# Editing a minibinder against a NIPSNAP domain

The starting design is a three-helix, 67-residue minibinder that lays its second helix against a NIPSNAP domain-containing protein from an Actinomycetota bacterium.

Target: MGKRVFVNYYFRVKFGQGVKASKYFEEIKAEALKLGISDVHMGTVEIGSNALSTYFSLIFEDADAFGRQWGGGSEYQVKSADWKALFKRISEEPSQVYERVGADLIYEQ

Starting design: SLADVLTVGERKKMREFMQKDYGLSPLQAINALLDLLEVMADPDATPESTAKALERIARPYQEANAQ

Predicted complex (target, then binder):
């Protein structure tokens, strides 16, 4: 039984940018799965400080898998070139399309 | 705030309507609703202008889905 690790990002899609956002989100999900993680969950926050945001959860099967692929605690410490590129795409490039409003790193108990 | 424009239940009904009547995917309906809430929050918004805005908001998604 492995305890999973979740890397979560929360985005608010900018007005009029929904078509681009949808394409980005599908591409990001496909790219993350190609890197061999357990899953990617996407959803909408209905209530709370991040209400009306779209979130991604990148799901690693355990801490060893997370360490092998992610390599660090911050987005700028990612060791894998493929993860660094994806991380940059998720967090940095699409400022005209959506705005990151939150992030979490969660270890399953 | 935009979260106060419609209740959780009303947002769900509107997303379902967009999926059913405009053929939007669940994710597309989420993003379309966000735009619609901004329109509805405008103090000058009317039911008529809101309905027309929904048509305009949905159109790019419908065009993308047709390709």
């Amino acid at each position: 039984m492995g305890k999973r690790v979740f890397v979560n990002y929360y985005f608010r899609v900018k007005f009029g940018q929904g078509v681009k956002a949808s394409k980005y989100f599908e591409e990001i999900k496909a790219e993350a799965l190609k890197l061999g993680i357990s899953d990617v969950h996407m959803g909408t926050v209905e209530i709370g400080s991040n209400a009306l945001s779209t979130y991604f959860s990148l799901i690693f099967e355990d801490a060893d898998a997370f360490g092998r692929q992610w390599g660090g605690g911050s987005e700028y410490q990612v060791k894998s070139a493929d993860w660094k590129a994806l991380f940059k795409r998720i967090s940095e490039e699409p400022s005209q399309v959506y705005e990151r409003v939150g992030a979490d790193l969660i270890y399953e108990q | 705030s935009l979260a106060d424009v419609l209740t959780v239940g009303e947002r769900k009904k509107m997303r379902e309507f967009m999926q059913k009547d405009y053929g939007l995917s669940p994710l597309q309906a989420i993003n379309a609703l966000l735009d619609l809430l901004e329109v509805m929050a405008d103090p000058d918004a009317t039911p008529e202008s809101t309905a027309k805005a929904l048509e305009r908001i949905a159109r790019p998604y419908q065009e993308a889905n047709a390709q």

Binder helix 2 runs from the target's helix around S22, across the strands bearing T44 and L52, to the loop bearing F15. Helix 1 offers two arginines to target E46, and helix 3 rests Y61 on target G18 and V19.

All structures and binding outcomes here are computed predictions, not measurements. Each variant is made from and compared with the incumbent, the best design so far. Edited residues always belong to the binder.

## L2→A, D35→K, E38→Q

Q: L2 grazes target L52, D35 and E38 lie against target F15, and D35 hydrogen-bonds to the target's G16 backbone. What follows from editing all three?

A: Predicted affinity is far lower, with no reliable pose. Lysine cannot accept a hydrogen bond as aspartate can, which may matter, but the edits are not separated.

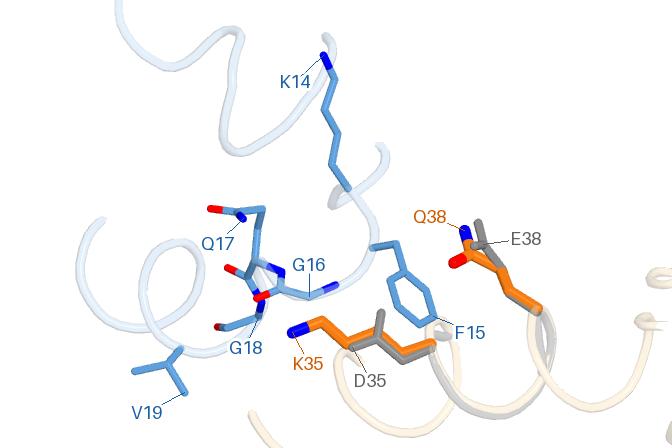
D35→K and E38→Q overlaid on the earlier pose near target F15 and G16, with old side chains gray, new ones orange and target residues blue. Only one of the repeated predictions is pictured each time, with dashes for its possible hydrogen bonds; the description keeps to bonds found in a majority of the models.

## L34→H, E38→D

Q: L34 nestles against target R12, V13 and L52, while E38 meets target F15. How do histidine and aspartate fare?

A: The variant is expected to be a stronger binder and becomes the incumbent. H34 still touches target L52 and hydrogen-bonds to its backbone and to target T44; D38 stays on F15. Binder L27 and I30 also gain target M42 and G43, respectively. Satisfying polar groups on the strands plausibly helps, though neither edit is isolated.

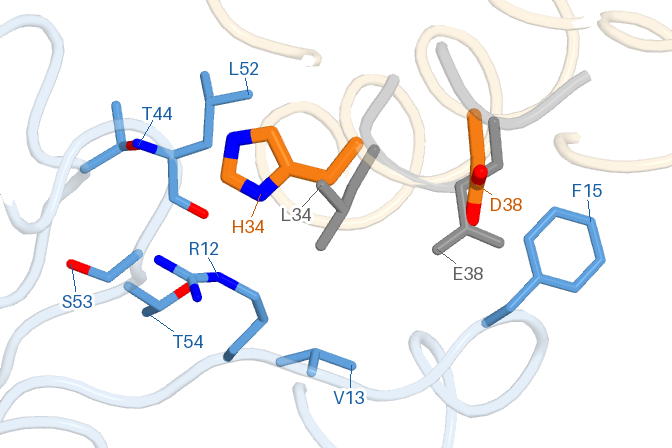
L34→H and E38→D with target F15, T44 and L52.

## L2→F, R11→Q, R15→P

Q: L2 skims target L52. Both arginines form salt bridges with target E46, and R11 also bonds to its backbone and touches L52. What happens when they change?

A: The edits are predicted to impair binding severely, leaving no dependable pose. Both charges facing E46 are gone, and proline may disrupt helix 1.

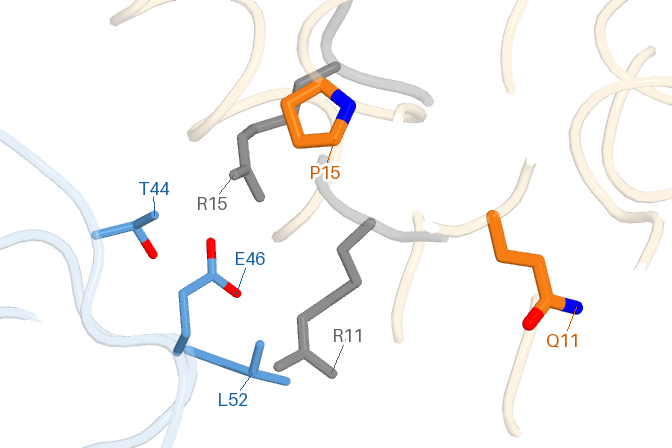
R11→Q and R15→P overlaid on the earlier pose beside target E46 and L52.

## I30→Q, Y61→Q

Q: I30 covers target G43 and T44, and Y61 covers target G18 and V19. Can glutamine do these jobs?

A: The pair is computed to be highly unfavorable, and placement becomes uncertain. Glutamine probably covers these patches less well, but either edit could be responsible.

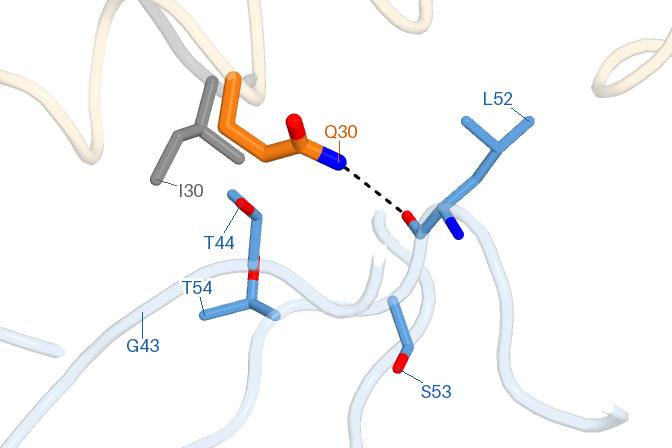
I30→Q near target G43 and T44.

## L2→M, L37→N, Y61→L

Q: Target L52 meets L37 firmly and L2 faintly, while Y61 lies over target G18 and V19. What do these replacements bring?

A: A much weaker binder is expected, with no trustworthy pose. Losing either a hydrophobic partner for L52 or the broad tyrosine ring could explain it.

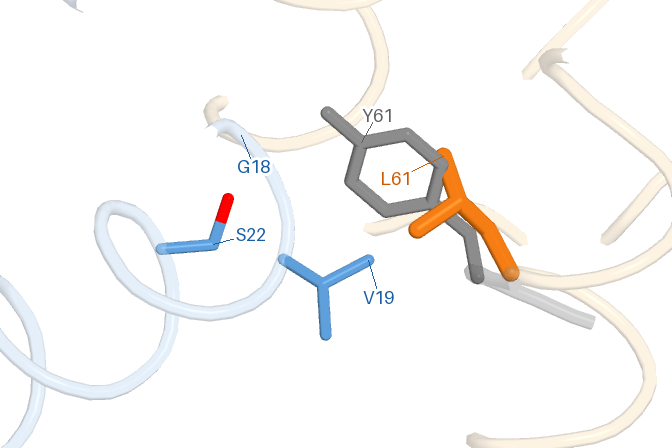
Y61→L overlaid on the earlier pose beside target G18, V19 and S22.

## D35→Y

Q: D35 touches target F15 and bonds to the target's G16 backbone. Would an aromatic ring suit this spot?

A: This single edit is predicted to impair binding greatly, and no convincing pose emerges. The loop seems to need a compact hydrogen-bond acceptor here.

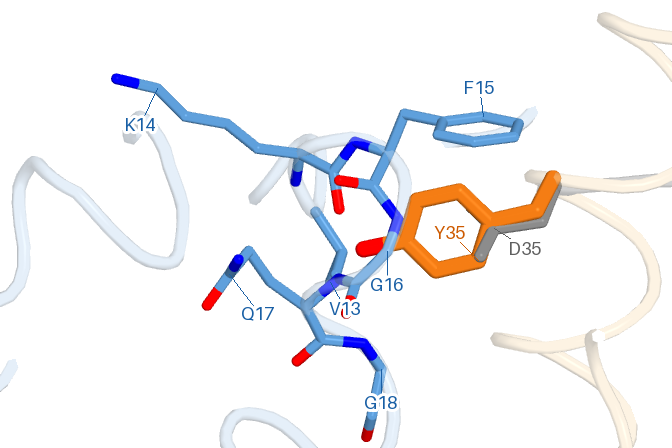
D35→Y overlaid on the earlier pose beside target F15 and G16.

## I30→V, N31→V, Y61→M

Q: I30 sits on target G43 and T44, and Y61 on target G18 and V19. N31 touches G18 and hydrogen-bonds to target S22 and T54. How does an all-nonpolar set compare?

A: It is far inferior by the score and lacks a credible pose. Reduced coverage, lost hydrogen bonds and valine's modest helix propensity could all contribute.

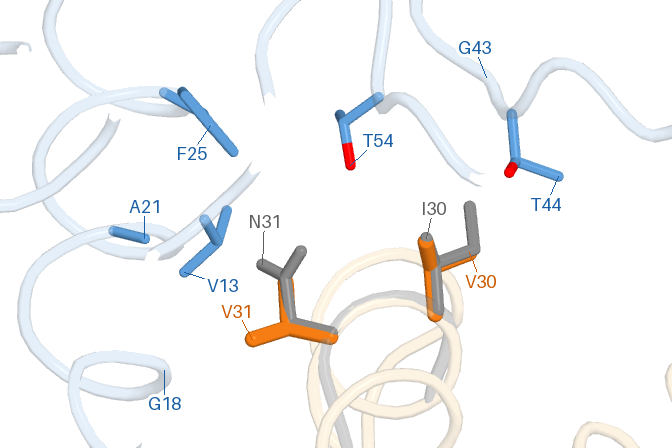
N31→V and I30→V among target G18, F25, T44 and T54.

## H34→Q

Q: H34 leans on target L52 and bonds to its backbone and to target T44. Can glutamine stand in?

A: Predicted affinity is lower. Q34 keeps only the backbone bond. Its longer, flexible side chain may fit this gap less neatly.

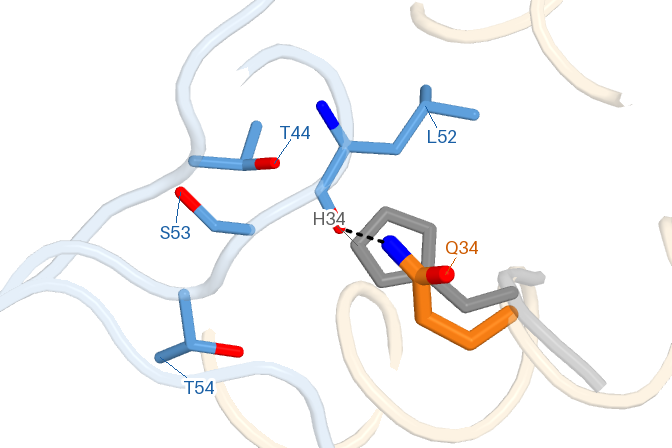
H34→Q beside target T44 and L52.

## L27→H, N31→D

Q: L27 contacts target S22, F25, E26 and M42. N31 touches target G18 and bonds to target S22 and T54. What does greater polarity do?

A: It is computed to be very unfavorable. H27 trades its packing for a hydrogen bond to S22, D31 retains only G18, and binder I30 loses target G43. Burying a charge or uncovering F25 and M42 is probably costly.

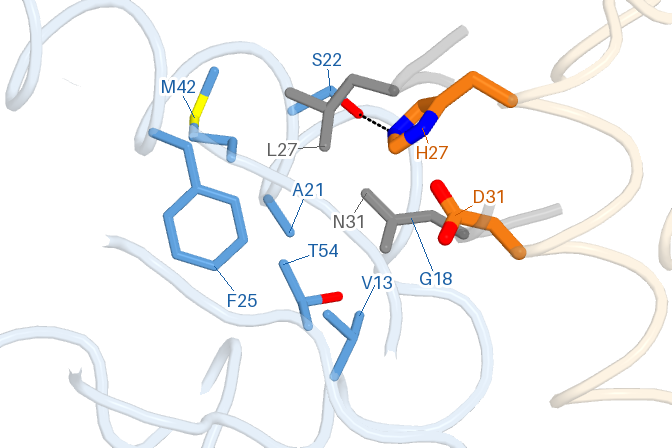
N31→D and L27→H near target S22, F25 and M42.

## N31→F

Q: Phenylalanine cannot make N31's hydrogen bonds to target S22 and T54, though it could still touch target G18. How does the exchange come out?

A: It is predicted to improve binding, so F31 joins the incumbent. The ring contacts target V13, G18, A21, S22, F25 and T54. Filling this largely nonpolar pocket apparently outweighs the lost bonds.

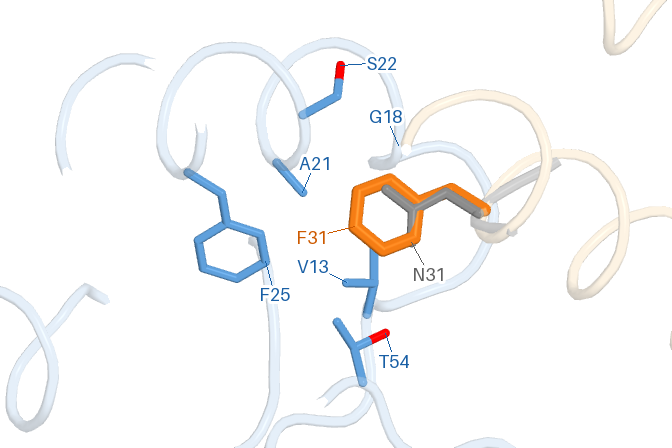
N31→F among target V13, G18, A21, S22, F25 and T54.

## Q28→R, V39→I

Q: Q28 brushes target S22, and V39 rests on target F15. What comes of enlarging both?

A: The variant is expected to be a much weaker binder. R28 packs against and hydrogen-bonds to S22, I39 keeps F15, and binder I30 loses target G43. These contacts do not explain so large a drop.

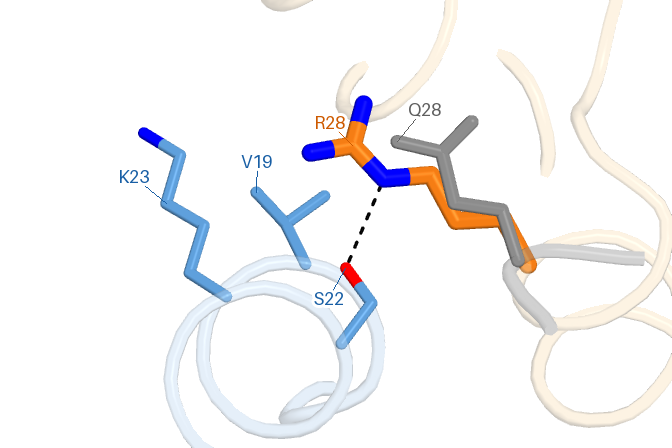
Q28→R near target V19, S22 and K23.

## D38→E

Q: D38 lies against target F15. Does one more methylene matter?

A: Predicted affinity is essentially unchanged, and the incumbent stays. E38 also meets F15, so either acid seems to serve. This suggests that H34 drove the earlier gain alongside E38→D.

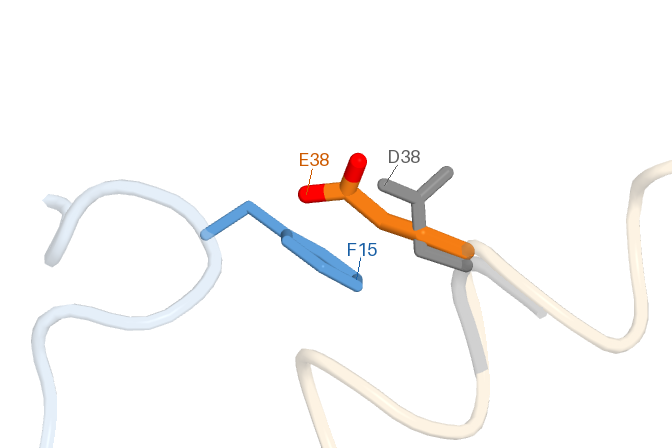
D38→E beside target F15.

## A3→E, F31→I, D38→E

Q: A3 touches target L52, F31 fills the pocket by target F25, and D38 meets target F15. Where does this combination land?

A: It is about level by the score, so the incumbent remains. E3 touches target A51 and L52, and E38 keeps F15. I31 holds target V13, S22 and F25 but loses G18, A21 and T54. Isoleucine may suffice, or E3 may offset a loss.

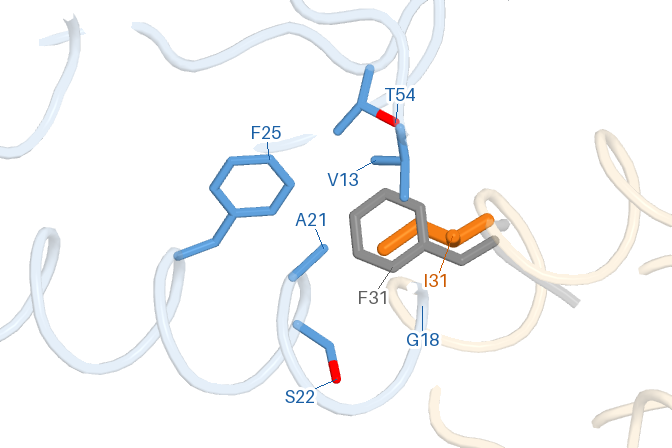
F31→I among target V13, S22 and F25.

## A3→W, H34→F, D35→E

Q: A3 and H34 both touch target L52, though H34 shows no hydrogen bonds in this incumbent. D35 engages target F15 and the G16 backbone. Is there room for larger residues?

A: The set is computed to be strongly unfavorable, with the pose unresolved. The rings may crowd L52, or glutamate may overshoot G16.

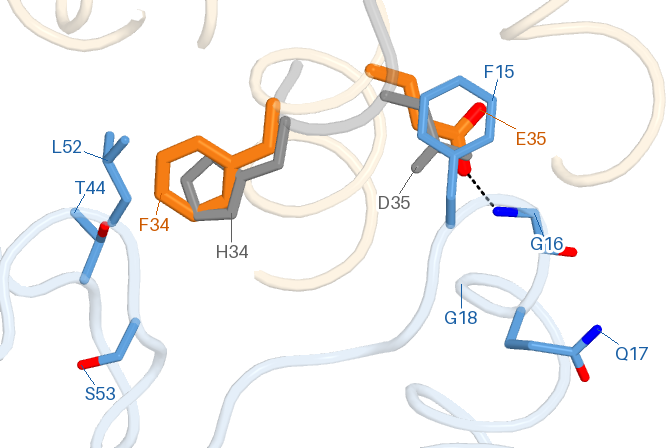
D35→E and H34→F near target F15, G16 and L52.

## I30→T, H34→N, D38→E

Q: I30 covers target G43 and T44, H34 touches target L52, and D38 touches target F15. What is the net effect here?

A: Predicted affinity is about the same, and nothing is carried forward. T30 touches and hydrogen-bonds to T44 but loses G43. N34 bonds to the L52 backbone, E38 keeps F15, and binder F31 loses target T54. New bonds may balance lost packing.

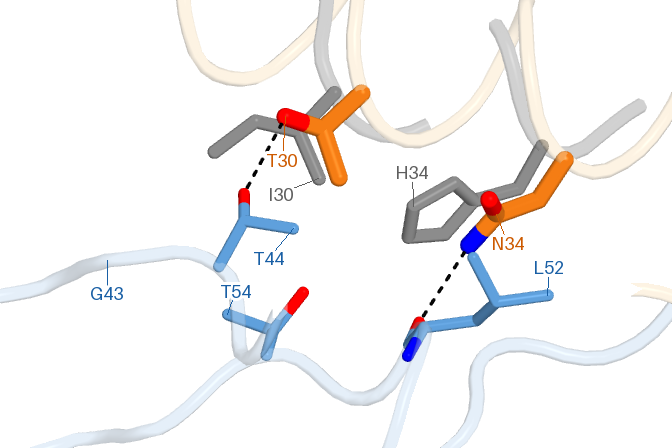
I30→T and H34→N with target G43, T44 and L52.

## H34→N, D38→E, T50→S

Q: H34 touches target L52 and D38 target F15, while T50 has no lasting target contact. How does this trio compare?

A: It is superior by the score and becomes the incumbent. N34 bonds to the L52 backbone, E38 keeps F15, and S50 stays off the interface. Asparagine may make that bond more comfortably than the longer glutamine did, here with I30 intact, but a contribution from S50 cannot be excluded.

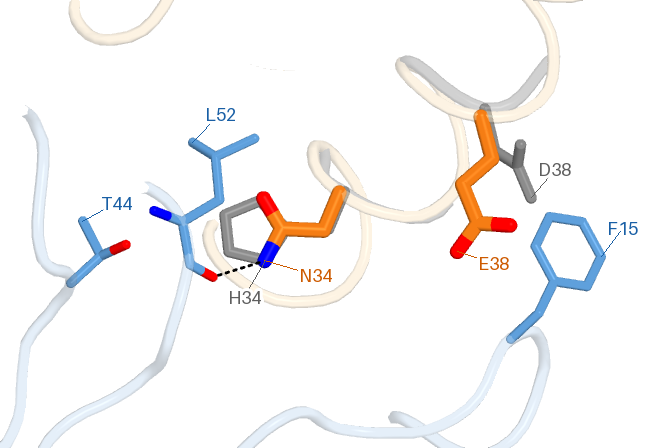
H34→N and D38→E with target F15, T44 and L52.

## L2→F, R11→K, P60→R

Q: L2 grazes target L52, and P60 grazes target V19. R11 touches L52 and holds target E46 by a salt bridge and a backbone bond. What do the edits yield?

A: Predicted affinity is much lower. F2 gains L52, R60 touches target G16 and bonds to its backbone, and binder A64 reaches V19. However, K11 keeps only the salt bridge, and binder V8 loses E46. Arginine's multiple contacts may matter more than these additions.

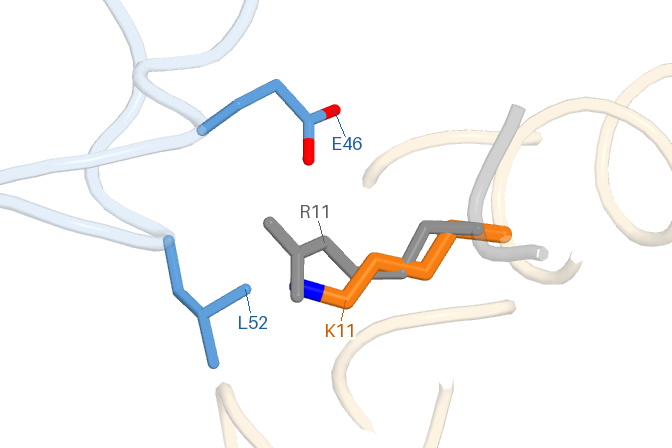
R11→K beside target E46 and L52.

## L27→R, D35→G, P60→T

Q: L27 rests on target S22, F25 and M42, D35 engages target F15 and G16, and P60 skims target V19. How does the variant fare?

A: A far weaker binder is expected, with no settled pose. Charge against a hydrophobic patch and loss of the G16 bond are both plausible causes.

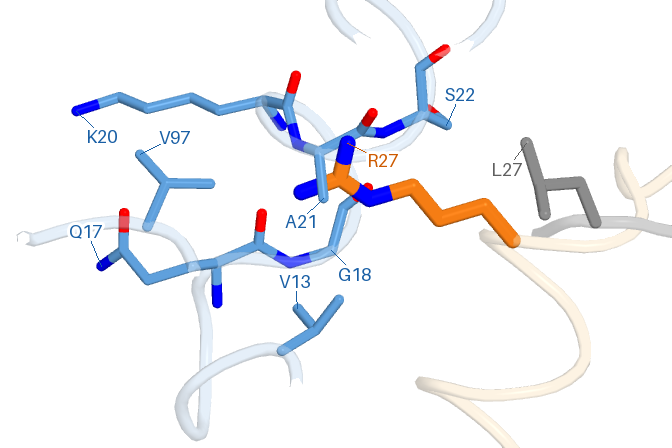
L27→R overlaid on the earlier pose near target G18, A21 and S22.

## The resulting design

The best design overall carries N31→F, L34→N and T50→S, with position 38 back at glutamate. It is expected to be a much stronger binder than the start, and its interface is predicted confidently.

Final design: SLADVLTVGERKKMREFMQKDYGLSPLQAIFALNDLLEVMADPDATPESSAKALERIARPYQEANAQ

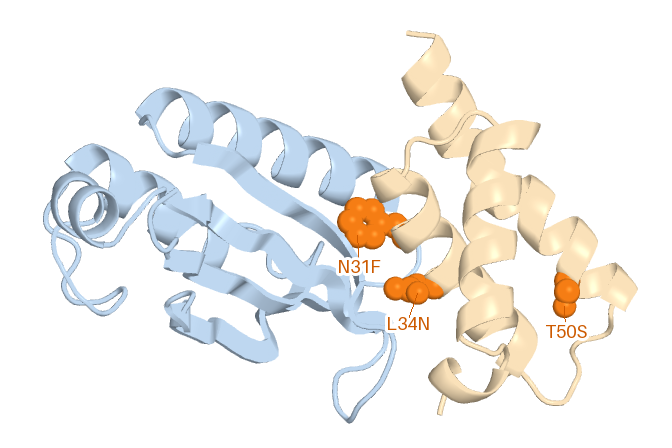
The final complex, with the target pale blue, the binder pale orange and side chains that differ from the start as orange spheres.

## What the target wants

The predictions favor a large hydrophobe at binder position 31, with phenylalanine best supported, in the pocket by target V13 and F25. They favor a compact polar residue at 34, asparagine in the best design, bonding to the target's L52 backbone. Aspartate at 35 suits the target's F15–G16 loop, and either acid works at 38.

With less certainty, because these positions changed only in combinations, they favor keeping binder R11 and R15 against target E46, and the packing of binder L27, I30, L37 and Y61. They disfavor tyrosine at 35 and glutamine at 34, and probably polar or charged residues at 27 and a charge at 31. Extra contacts at the rim do not guarantee higher predicted affinity.